# Mutating a nanobody against a Cytophagales response regulatory domain

Target, a response regulatory domain-containing protein from Cytophagales (possibly one domain of it): MKNSKNHYQNIFLIDDDRLFIVKYHKIFTNLVQYVNIEFSMSAATALVKLEDLHTKSRFPELITLDWNLRMGGGELFLEKFEQQFAHLYPNTKVLVISGMAREIAAAKQADYPFVIDVLPKPVSMKELSQIL

Starting nanobody (VHH): QVQLVESVGGLVQPGDSLRLSCAASGPNFDRFGMAWFRQVPGKEREFVSHIDTDGGTNYADSVEGRFTISRDSAKRTVYLQMNTLAPEDTAAYYCAAGLDFGEDITEEDFYVSWGQGTLVTVSS

The site combined a helical face of the target (R18, L19, I21, V22, H25, K26, T29) with a neighboring strand (N36 to F39) and the loop residue M41. The starting binder met it mostly through CDR3, with further contacts from CDR1 and the framework residue Q1. Numbering runs sequentially along each chain, without an antibody scheme.

All structures and outcomes here came from computation, and no affinity was measured. Each candidate was made by mutating the working design, the best binder up to that point.

## F32N, E103Q, F110L

The first candidate changed F to N at position 32, E to Q at position 103 and F to L at position 110, and ranked about level with the start. Binder N32 lost contact with target H25, Q103 gave up the salt bridge to target R18, and L99 came away from target V22. L110 still lay against target R18 and L19, suggesting that this contact needed no aromatic ring. The starting design was retained.

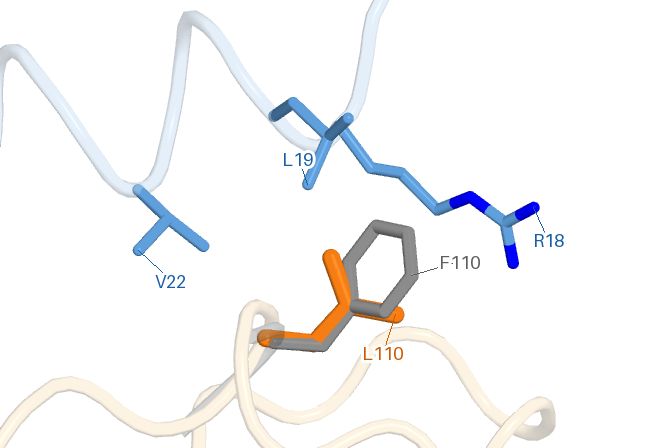
F to L at position 110 beside target R18, L19 and V22, with the old side chain gray, the new one orange and target residues blue. In every panel, a dashed line is a polar contact in that particular model; only those that persist from model to model count as bonds in the text.

## L99I, D104S, Y111S

Mutating L to I at position 99, D to S at position 104 and Y to S at position 111 was strongly disfavored by the calculation and was not kept. Binder L99 had rested on target V22, H25 and F39, D104 had paired with target R18, and Y111 had grazed target V22 and K26. The candidate could not be placed reliably, leaving the responsible mutation unknown.

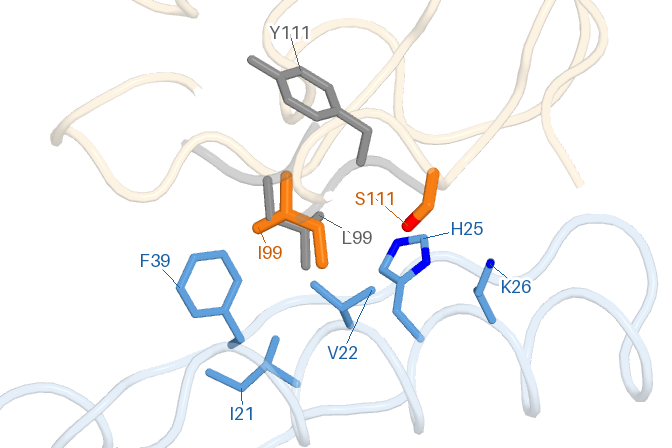
L to I at position 99 and Y to S at position 111, near target V22, H25, K26 and F39.

## F101N

Alone, F to N at position 101 ranked far lower and was discarded. Binder F101 had spanned helix, strand and loop, touching target R18, I21, V22, F39 and M41, whereas N101 yielded no dependable complex. A small polar amide probably could not cover this largely hydrophobic patch.

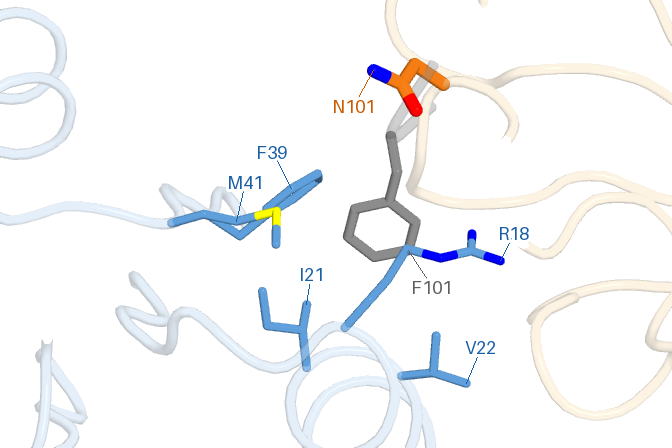
F to N at position 101, among target R18, I21, V22, F39 and M41.

## N28G, F101L, D104E

With N to G at position 28, F to L at position 101 and D to E at position 104, the candidate was inferior by the score and was dropped. Its placement was uncertain. Glycine removed the side chain of binder N28, a hydrogen-bond partner of target N36, while E104 preserved the charge that had paired with target R18. Leucine may have filled the F101 patch less completely, though its effect was not isolated.

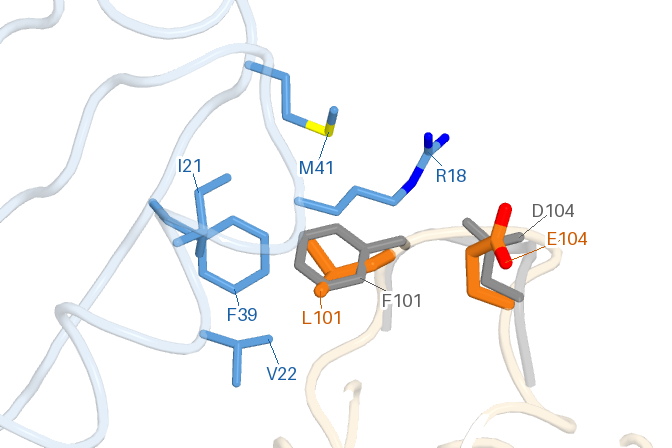
F to L at position 101 and D to E at position 104, with target R18, I21, V22 and F39.

## N28H, F110Y, Y111N

Changing N to H at position 28, F to Y at position 110 and Y to N at position 111 was expected to hurt greatly, so the working design stood. No credible arrangement emerged. The bond from binder N28 to target N36 may have been disturbed, or the added hydroxyl may have fitted poorly where F110 had met target R18 and L19. Losing the Y111 ring could also have mattered.

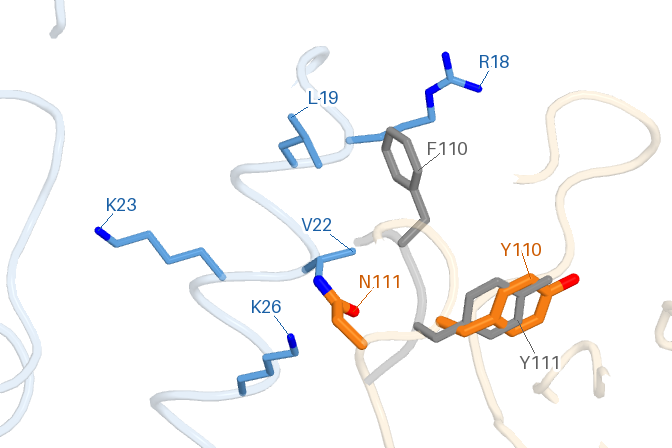
Y to N at position 111 and F to Y at position 110, overlaid on the earlier pose near target R18, L19, V22 and K26.

## P27A, L99W, F110L

P to A at position 27, L to W at position 99 and F to L at position 110 left the ranking essentially unchanged and were not adopted. Position 27 made no lasting contact either way, and L110 preserved the packing against target R18 and L19. Binder W99 hydrogen-bonded to target H25 and lay against H25, I37 and F39, trading the V22 contact for more of the strand. There was apparently room for a large ring here.

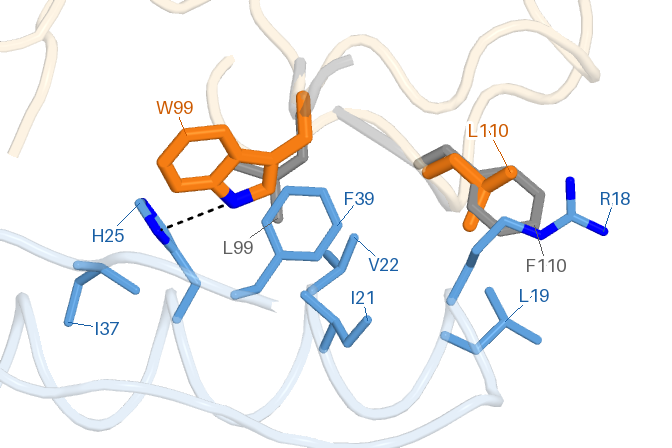
L to W at position 99 and F to L at position 110, with target R18, L19, H25, I37 and F39.

## R31N, D104Q, V112Q

A candidate carrying R to N at position 31, D to Q at position 104 and V to Q at position 112 roughly tied with the working design, which stayed. The salt bridges from binder R31 to target E38 and from binder D104 to target R18 disappeared. Q112 touched target V22 instead of H25 and K26, and F110 left target L19. New hydrogen bonds to the target backbone may have compensated: binder N31 reached I37, and binder N28 reached V35 and I37.

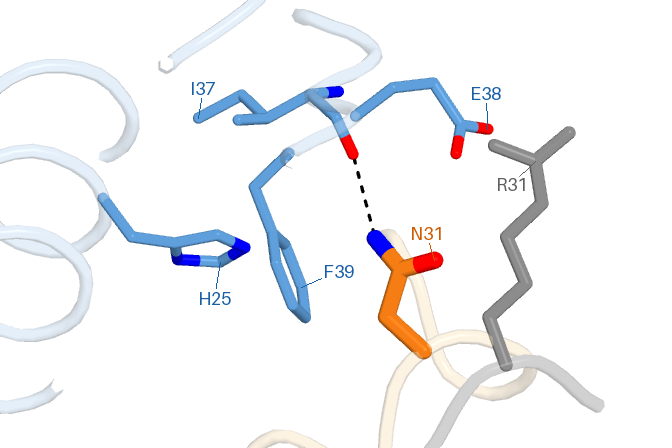
R to N at position 31, beside target H25, I37, E38 and F39.

## G56R, D104G, D109E

Together, G to R at position 56, D to G at position 104 and D to E at position 109 ranked higher, and all three entered the working design. Binder D109 had only brushed target L19 and V22, but E109 settled against L19, plausibly through its extra methylene. Neither R56 in CDR2 nor G104 held a steady contact, so the gain came despite losing the D104 salt bridge to target R18. No single mutation could be credited.

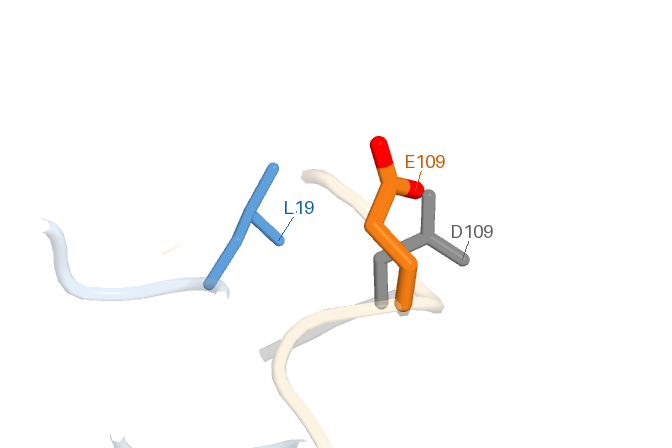
D to E at position 109, next to target L19.

## D100P, F101L, F110V

The combination of D to P at position 100, F to L at position 101 and F to V at position 110 was far inferior by the score and was rejected. The model found no convincing way to seat it. Binder D100 had only skimmed target F39, but proline could have distorted CDR3. Shrinking both phenylalanines also left less hydrophobic surface to offer the target helix.

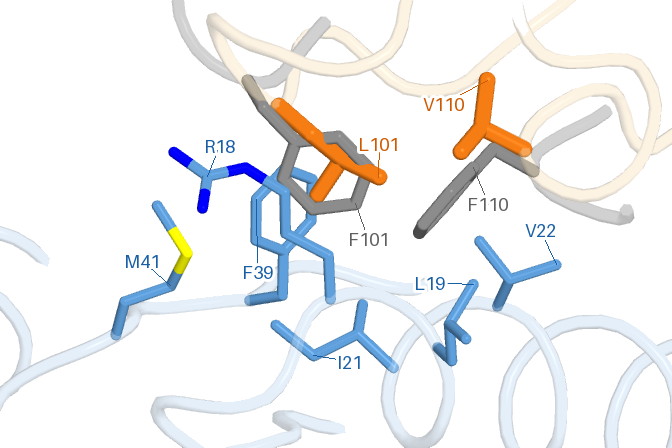
F to L at position 101 and F to V at position 110, facing target R18, L19, V22 and F39.

## R31L, L99P, Y111S

R to L at position 31, L to P at position 99 and Y to S at position 111 ranked much lower and went no further. In the working design, R31 paired with target E38, L99 covered target I21, V22, H25 and F39, and the Y111 backbone hydrogen-bonded to target K26. Lost charge and a proline-constrained loop were plausible causes, but there was no trustworthy complex to check.

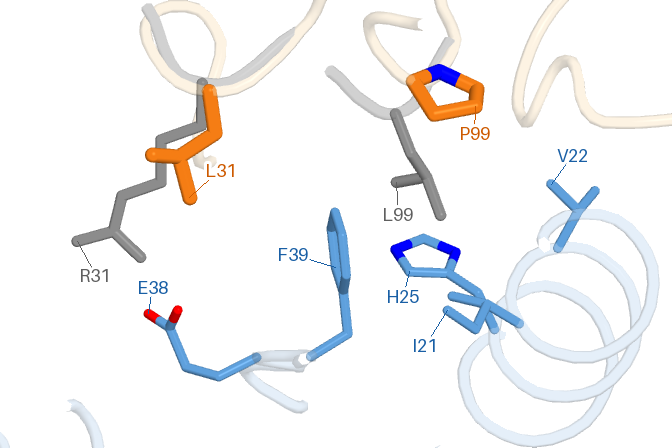
L to P at position 99 and R to L at position 31, superimposed on the earlier pose near target V22, H25, E38 and F39.

## F101Y

The single mutation F to Y at position 101 was heavily disfavored by the calculation, so phenylalanine remained. One added hydroxyl left the binder without a well-defined placement. The patch around target I21, V22, F39 and M41 seemed to demand both a particular shape and a nonpolar surface, which would also fit the asparagine and leucine results.

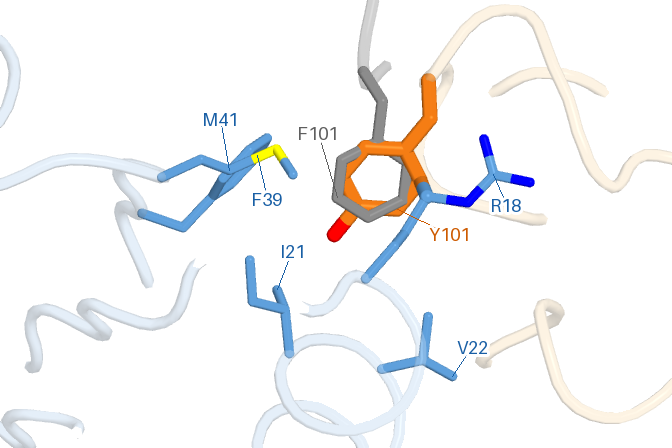
F to Y at position 101, surrounded by target R18, I21, V22, F39 and M41.

## L99I, F101L, F110Y

Mutating L to I at position 99, F to L at position 101 and F to Y at position 110 gave a far inferior score, and the candidate was set aside. Its contacts could not be assigned reliably. Though chemically conservative, these mutations reshaped three side chains lying against the target helix, and each had already appeared in a lower-ranking candidate.

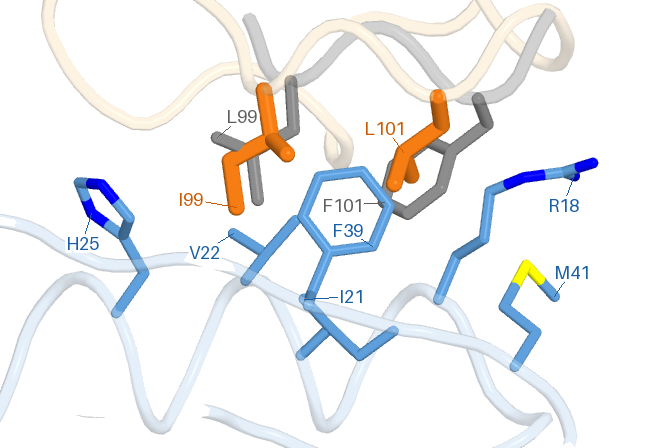
L to I at position 99 and F to L at position 101, with target I21, V22, H25 and F39.

## L99E, D100Y, E109R

L to E at position 99, D to Y at position 100 and E to R at position 109 were expected to hurt severely and were not carried forward. The binding geometry was unresolved. Binder E99 would bring a charge to hydrophobic target I21, V22 and F39, and Y100 added bulk near F39. R109 reversed the charge beside target L19, possibly repelling the neighboring R18.

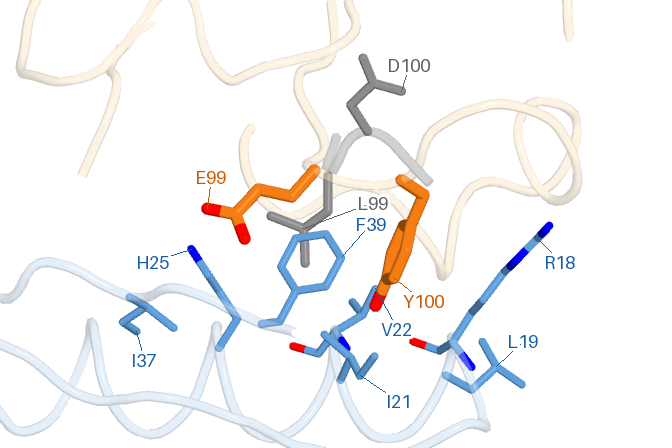
L to E at position 99 and D to Y at position 100, placed on the earlier pose near target I21, V22, H25 and F39.

## G33A, E108T, V112L

With G to A at position 33, E to T at position 108 and V to L at position 112, the candidate was superior by the score and became the working design. Binder L112 kept valine's contacts with target H25 and K26 and extended to V22, while binder L99 lost target I21. Leucine's longer reach was a possible explanation. Positions 33 and 108 made no persistent contact before or after, but could have influenced loop shape.

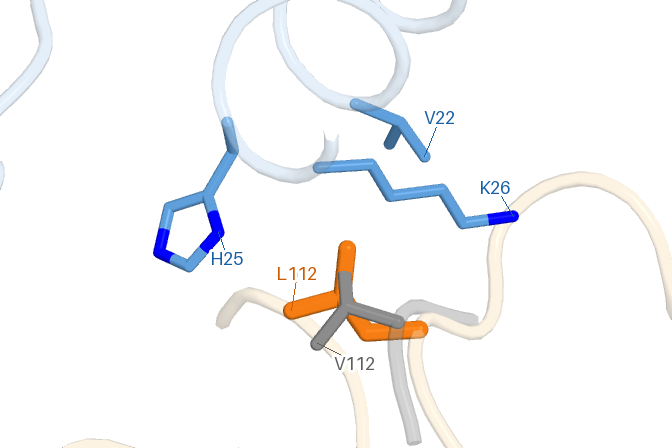
V to L at position 112, against target V22, H25 and K26.

## F110L

On its own, F to L at position 110 was favored by the calculation and was kept. Binder L110 touched target R18 and L19 as phenylalanine had, and binder E107 gained a salt bridge to R18. The smaller side chain may have let that pair approach. The same mutation had appeared in two neutral candidates, where its companions or the earlier background may have hidden a benefit.

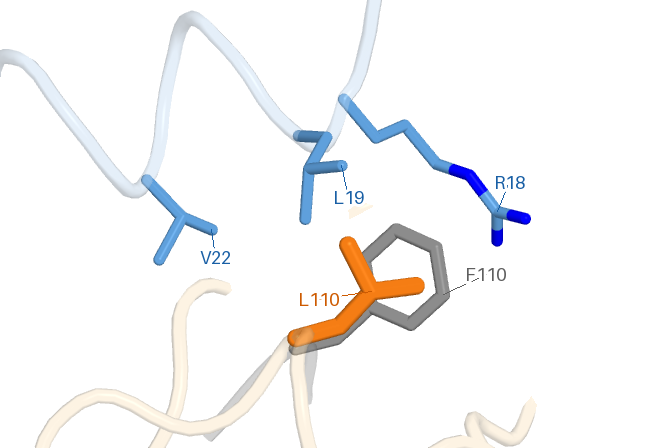
F to L at position 110, alongside target R18, L19 and V22.

## The final design

The best design overall: QVQLVESVGGLVQPGDSLRLSCAASGPNFDRFAMAWFRQVPGKEREFVSHIDTDGRTNYADSVEGRFTISRDSAKRTVYLQMNTLAPEDTAAYYCAAGLDFGEGITETELYLSWGQGTLVTVSS

It carried A33, R56, G104, T108, E109, L110 and L112 and ranked far higher than the start, with moderate confidence in its predicted interface.

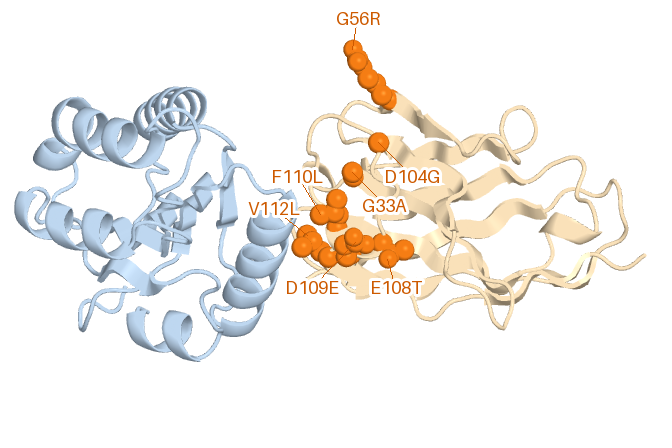
The whole final complex, with the target pale blue, the binder pale orange and side chains differing from the start as orange spheres.

## What this target wants from a binder

The predictions favored a hydrophobic CDR3 laid across the target's helix and strand. The clearest preference was phenylalanine at binder position 101, against target R18, I21, V22 and F39. Leucine suited position 110 beside target R18 and L19. The best design also had leucine at 99, against target H25 and F39, and at 112, against target H25 and K26, although W99 and Q112 were each tolerated in combinations.

Around this core, binder E103 and E107 paired with target R18, binder E109 rested on target L19, and the binder's Y111 backbone bonded to target K26. Binder R31 paired with target E38, despite lying near the like-charged target R58. Individual salt bridges appeared dispensable.

The calculations argued most directly against asparagine or tyrosine at 101, and every candidate with leucine there also ranked lower. Other warnings rested only on combined mutations, notably proline at 99 or 100, isoleucine or glutamate at 99, tyrosine or valine at 110, and small polar residues at 111.